Engineer: What surface does this 85-residue minibinder cover on its target, TRAF-interacting protein with FHA domain-containing protein B?

Target: MEKPLTVLRVSLYHPTLGPSAFANVPPRLQHDTSPLLLGRGQDAHLQLQLPRLSRRHLSLEPYLEKGSALLAFCLKALSRKGCVWVNGLTLRYLEQVPLSTVNRVSFSGIQMLVRVEEGTSLEAFVCYFHVSPSPLIYRPEAEETDEWEGISQGQPPPGSG

Starting binder: GYRRQIRLMIRLIKEFQRALEEEDSERVRRLARKLRRALRKFKRMRGEASEEALITFEIIVLSLRFHMRQMGMEEEFERMFREFQ

Computed backbone of the complex, before any changes:
Amino acid sequence: MEKPLTVLRVSLYHPTLGPSAFANVPPRLQHDTSPLLLGRGQDAHLQLQLPRLSRRHLSLEPYLEKGSALLAFCLKALSRKGCVWVNGLTLRYLEQVPLSTVNRVSFSGIQMLVRVEEGTSLEAFVCYFHVSPSPLIYRPEAEETDEWEGISQGQPPPGSG
Amino acid sequence: GYRRQIRLMIRLIKEFQRALEEEDSERVRRLARKLRRALRKFKRMRGEASEEALITFEIIVLSLRFHMRQMGMEEEFERMFREFQ
Repeated sequence: MEKPLTVLRVSLYHPTLGPSAFANVPPRLQHDTSPLLLGRGQDAHLQLQLPRLSRRHLSLEPYLEKGSALLAFCLKALSRKGCVWVNGLTLRYLEQVPLSTVNRVSFSGIQMLVRVEEGTSLEAFVCYFHVSPSPLIYRPEAEETDEWEGISQGQPPPGSG
Repeated sequence: GYRRQIRLMIRLIKEFQRALEEEDSERVRRLARKLRRALRKFKRMRGEASEEALITFEIIVLSLRFHMRQMGMEEEFERMFREFQ
């Protein structure tokens, strides 16, 4: 490890299950430049034991922009049934969006905040995980996108289900 | 208000991504012009916008660059959208 690694600082929050939703999340995970898979399945690099989570739910994918010496990252949605929300954009199956310095992500009731701190290594990056005691994404529109299961716009009763 | 503008920009970027994937050059050009106008209008509202809206605006511009570069349209991106970086 001759060069500093890009650091992804990842905060996690679940409004109803709380910290127990992330009991198996390590404090630190170093990964090569292949896609980092998040999901419920045994093949996930970050495995979360949540029943609504797909076995392969999303990936964080490093890439090189042409002419750049720095890793960039995109997030790719891998779940067919659930939407992944990133900074106001809803990703459907196989859609992807590049990440900026700070990224608010929501999926299957999970709130995730991803902060990117650039490094110069092209061989690996490192994630530091932190379980937040309080909400990471708080917006009035959150009620309408409660489960991200579809598009319920203009819903008077918050029914939830 | 700026919330309506954000919703419009989100709709437009989604349509733009589909037009790029379908290689529909006329739709790509038309949607690019609509996006540019919407982004300019939002930029004038930045003083009133929430922190979340500003982040969403930044992500939309980043997504434009990402997808246009994958289609070999880097010069078009710079010409049309450089002012928003």

Analyst: It covers a face of strands and loops, where the binder's first and third helices lie across target Leu89 and Pro98, with polar and charged residues around them. All the structures and binding outcomes here are computed predictions, not measurements.

Engineer: What does S63I do in the first round?

Analyst: It is strongly disfavored by the calculation. Binder Ser63, in helix 3, rests against target Pro98, and with isoleucine there the binder has no reliable placement. The branched side chain may be too bulky for that space.

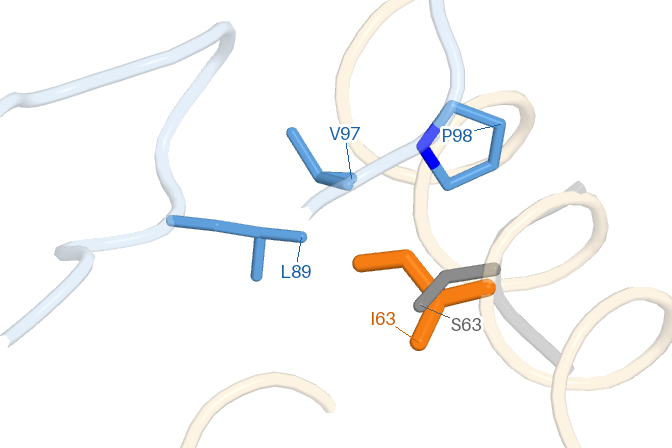
S63I overlaid on the earlier pose near target Leu89, Val97 and Pro98, with the old side chain gray, the new one orange and target residues blue. In every panel, a dashed line is a polar contact in that particular model; the text follows the consensus of the predictions, so the two can differ.

Engineer: And S63I+F66D?

Analyst: Binding is predicted to weaken greatly, again without a dependable pose. Binder Phe66 sits against target Tyr63, Cys74, Gln96 and Pro98, a patch probably ill suited to a charged aspartate. But S63I is damaging alone, so the share of F66D is unclear.

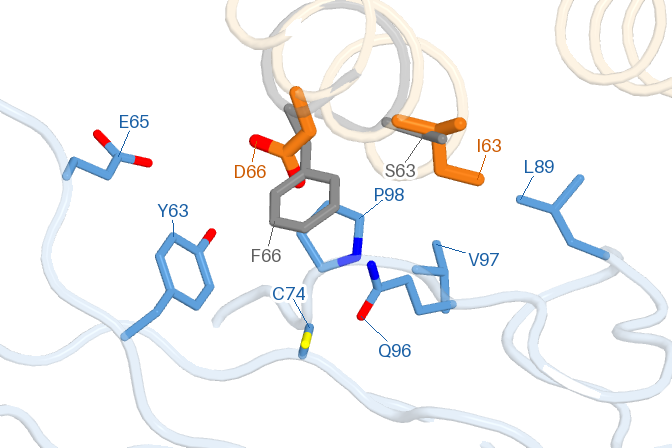
S63I+F66D overlaid on the earlier pose, with target Tyr63, Cys74, Gln96 and Pro98.

Engineer: How does I13R+E21R fare?

Analyst: The calculation strongly favors it, and it becomes the parent sequence, on which new substitutions are made. In helix 1, Ile13 only grazes target Leu89, whereas Arg13 packs against it. Binder position 21 has no stable contact either way, and some contacts vanish, including binder Lys14's hydrogen bond to target Thr90. Added positive charge may suit the target's acidic residues, but neither substitution can be credited alone.

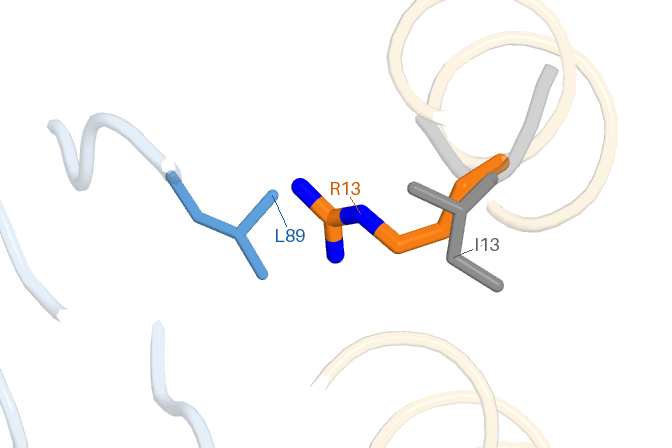
I13R beside target Leu89.

Engineer: What about F66L on that parent sequence?

Analyst: It is predicted to weaken binding sharply, and no trustworthy pose emerges. Leucine is still hydrophobic, so the target patch around Tyr63 and Pro98 seems to need the size or flat shape of the ring.

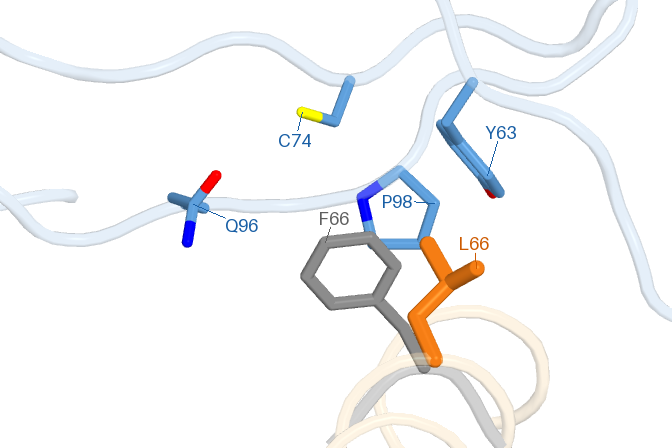
F66L overlaid on the earlier pose, among target Tyr63, Cys74, Gln96 and Pro98.

Engineer: What happens with L62E+F66I?

Analyst: This pair is heavily disfavored by the calculation, which cannot place the binder with confidence. In the parent sequence, Leu62 lies on target Pro98 and Ser100, one turn from binder Phe66. Burying a glutamate and losing the ring could both be costly, though this round cannot separate them.

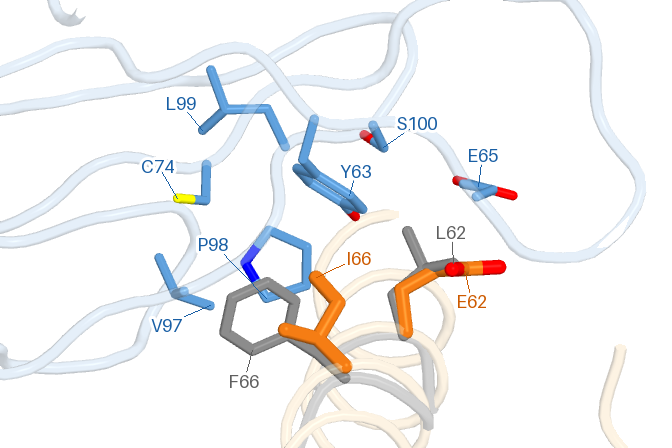
L62E+F66I overlaid on the earlier pose, with target Tyr63, Cys74, Pro98 and Ser100.

Engineer: And K14R?

Analyst: It is predicted to strengthen binding and joins the parent sequence. By now, Lys14 in helix 1 has no lasting contact. Arginine hydrogen-bonds to the backbone of target Thr90 and forms salt bridges with target Glu95 and Glu149. Its broad guanidinium group can serve several partners, which plausibly outweighs repulsion from nearby target Arg92. Binder Ile6 and Ile10 also gain packing against target Trp148, and binder His67 bonds to the backbone of target Gln96.

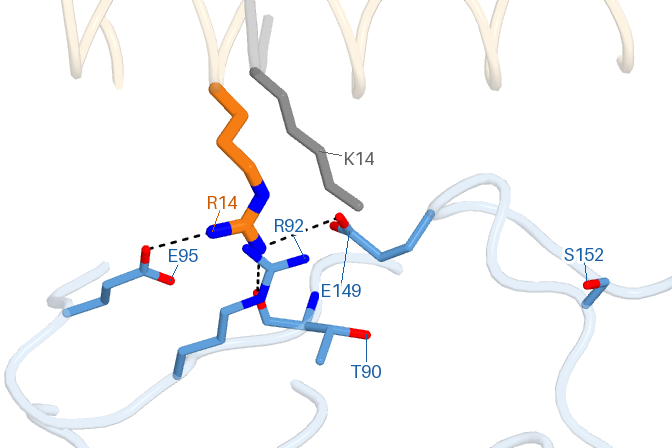
K14R with target Thr90, Arg92, Glu95 and Glu149.

Engineer: What does R65F do?

Analyst: The calculation disfavors it. Binder Arg65, in helix 3, forms a salt bridge with Glu65 on a target loop, while phenylalanine finds no steady partner. The lost charge pairing is the likely cost, and arginine stays.

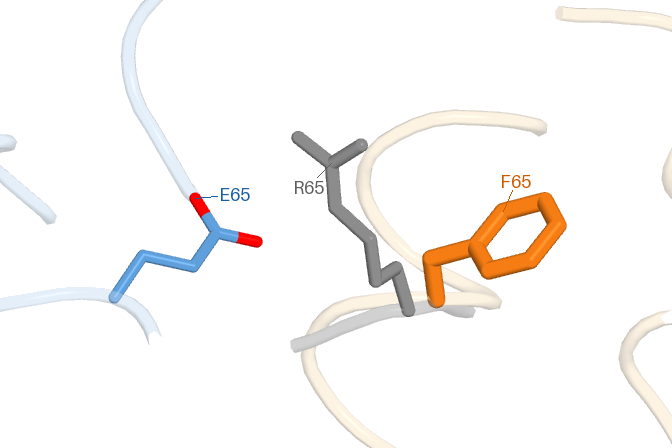
R65F beside target Glu65.

Engineer: How about R14K+I59S?

Analyst: Predicted binding is about level, so the parent sequence stands. Lys14 loses the arginine's contacts. In helix 3, Ser59 trades isoleucine's packing on target Asn87 and Leu89 for a hydrogen bond to Asn87. The binder also shifts, bringing its Arg21 to target Glu95 and its Ile60 to target Leu89. Gains and losses may cancel.

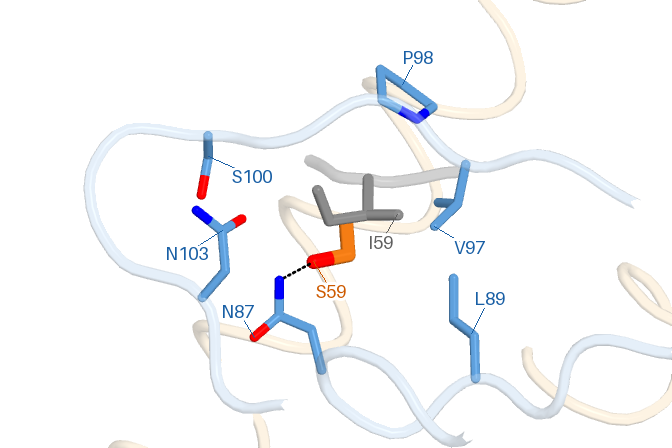
I59S with target Asn87, Leu89 and their neighbors.

Engineer: And R14K+E74D?

Analyst: That combination is predicted to weaken binding and is dropped. Lys14 stays near the like charge of target Arg92 without the compensating bonds, and the contacts with target Trp148 and the Gln96 backbone disappear. Binder position 74, in helix 4, only brushes target Lys66 with either acid, so losing Arg14 is the likelier cause.

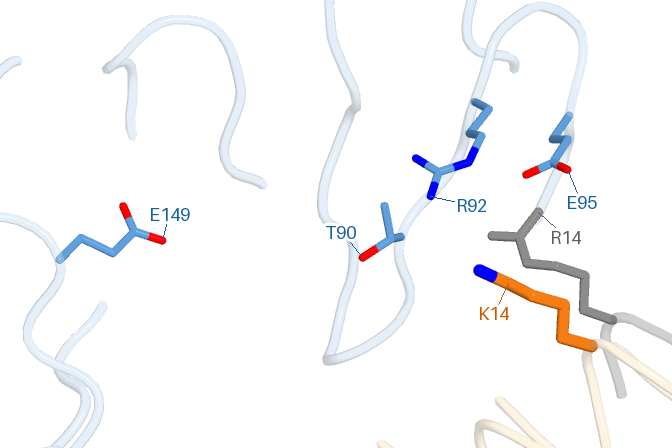
R14K with target Thr90, Arg92, Glu95 and Glu149.

Engineer: What comes of I59T?

Analyst: It is favored by the calculation and enters the parent sequence. Threonine hydrogen-bonds to target Asn87, as serine does, yet keeps the packing on Asn87 and Leu89. Having both a hydroxyl and a methyl group seems to suit this partly polar spot. Binder Ile60 also settles onto target Leu89, while the packing on target Trp148 is lost, suggesting that it is dispensable.

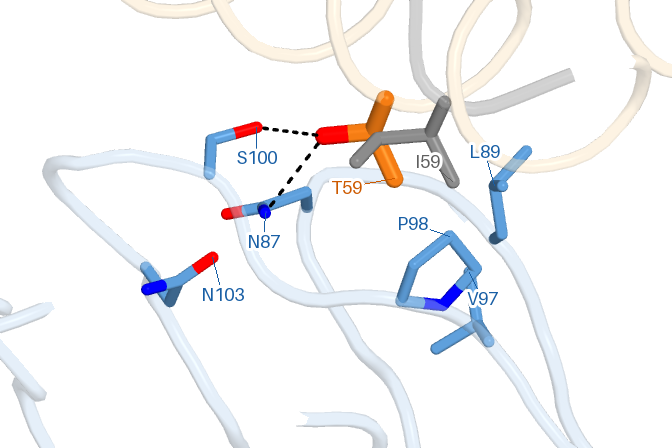
I59T with target Asn87, Leu89 and their neighbors.

Engineer: What does I6V+I55E do?

Analyst: Predicted binding hardly moves, and the pair is not kept. Binder position 6 has no stable contact with either side chain. In helix 3, Glu55 exchanges isoleucine's packing on target Asn87 for a salt bridge with target Arg104, apparently an even trade.

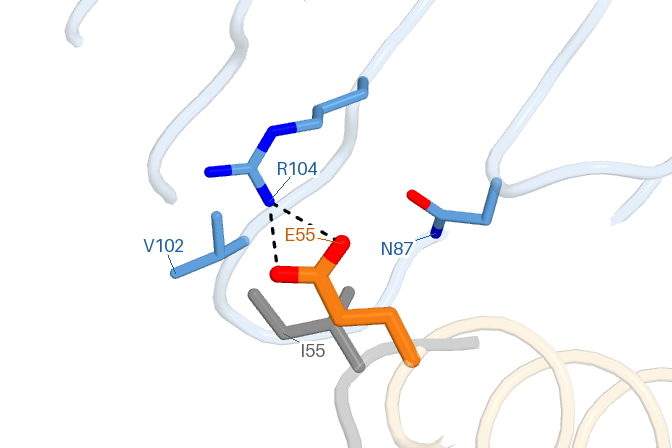
I55E with target Asn87, Val102 and Arg104.

Engineer: And I6V alone?

Analyst: The calculation is indifferent, so Ile6 remains. This helix 1 position makes no lasting contact before or after, which fits the small effect of removing one carbon.

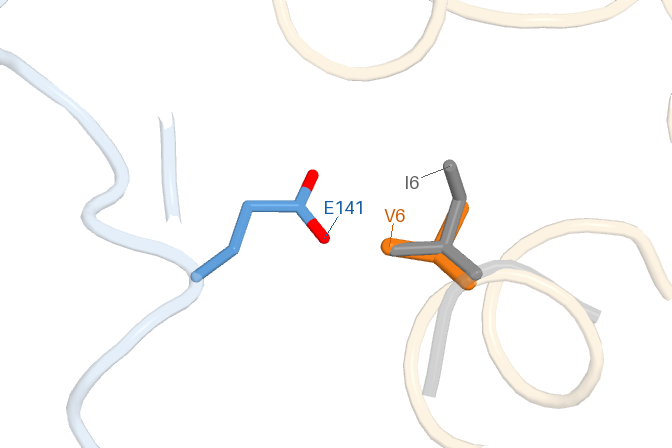
I6V with target Glu141.

Engineer: How does T59Y+R65N fare?

Analyst: It is disfavored by the calculation. Tyr59 packs against target Val86, Asn87, Leu89 and Val97 and bonds to the Pro98 backbone, but gives up threonine's hydrogen bond to Asn87. The binder moves, and its Ile55, Thr56 and Ile60 lose their contacts. Asn65 also lacks the salt bridge to target Glu65. Since R65F removes that bridge too and is disfavored, tyrosine cannot be singled out.

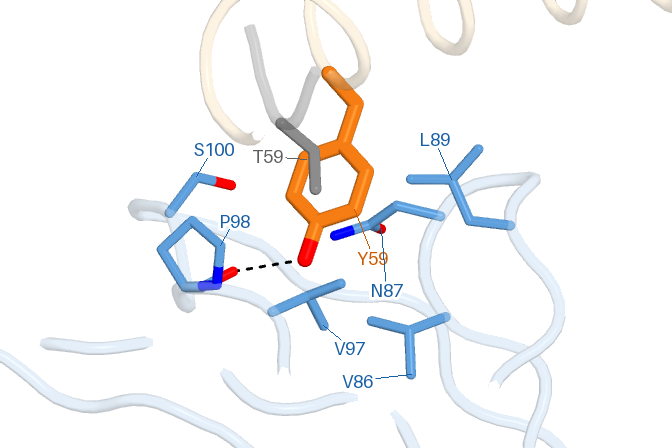
T59Y with target Val86, Asn87, Leu89, Val97 and Pro98.

Engineer: What about R3Y?

Analyst: No real change in binding is predicted, and the parent sequence keeps Arg3. This residue, early in helix 1, pairs with target Glu141, while tyrosine makes no consistent contact. That salt bridge appears to contribute little, as is common for charge pairs open to water.

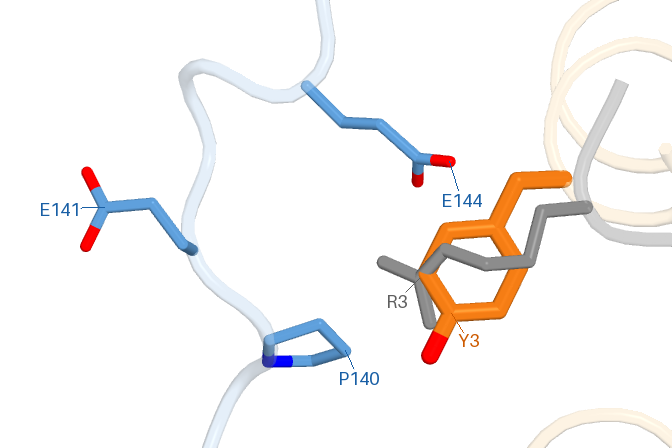
R3Y with target Pro140, Glu141 and Glu144.

Engineer: And R69E?

Analyst: It is neither favored nor disfavored by the calculation, so Arg69 stays. This helix 3 arginine packs against target Glu65 and forms a salt bridge with it. Glutamate instead lies against target Lys66 and bonds to its backbone, while binder Glu74 gains a salt bridge to the same lysine. The target loop offers both charges, which may explain why the reversal is tolerated.

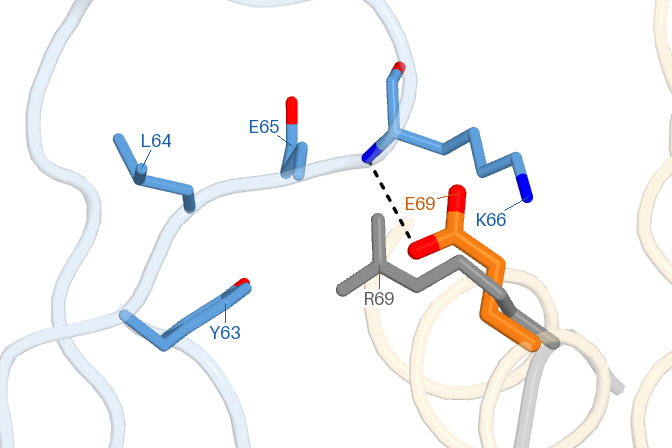
R69E with target Tyr63, Leu64, Glu65 and Lys66.

Engineer: Which design comes out best overall?

Analyst: The one carrying I13R+K14R+E21R+I59T, which is predicted to bind far more strongly than the start and has a confidently modelled interface.

Final binder: GYRRQIRLMIRLRREFQRALREEDSERVRRLARKLRRALRKFKRMRGEASEEALITFETIVLSLRFHMRQMGMEEEFERMFREFQ

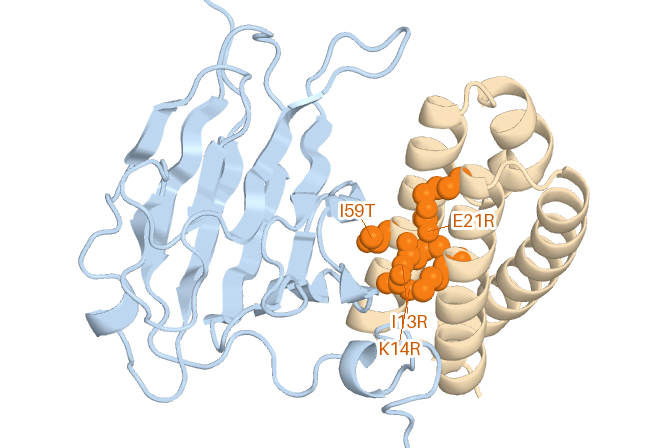
The whole final complex, with the target pale blue, the binder pale orange and side chains that differ from the start as orange spheres.

Engineer: So what does this target want from a binder?

Analyst: On helix 3, the predictions favor phenylalanine at position 66, against target Tyr63, Cys74, Gln96 and Pro98, with a small serine at 63. Binder Leu62 also covers target Pro98, though its role is never isolated. Position 59 does best with threonine, which both packs and hydrogen-bonds at target Asn87, and position 65 with arginine facing target Glu65.

On helix 1, they favor arginine at 14, and the arginines at 13 and 21 taken as a pair. In the final model, binder Arg14 reaches target Thr90, Glu95 and Glu147, while binder Ile10 and Arg13 contact target Leu89 and Glu147. Binder positions 3, 6, 55 and 69 tolerate the substitutions tried.

The predictions argue against bulk at binder position 63, losing the ring at 66 or removing the positive charge at 65. Similar side chains are not necessarily interchangeable here: the calculation prefers phenylalanine to leucine at 66, and arginine to lysine at 14.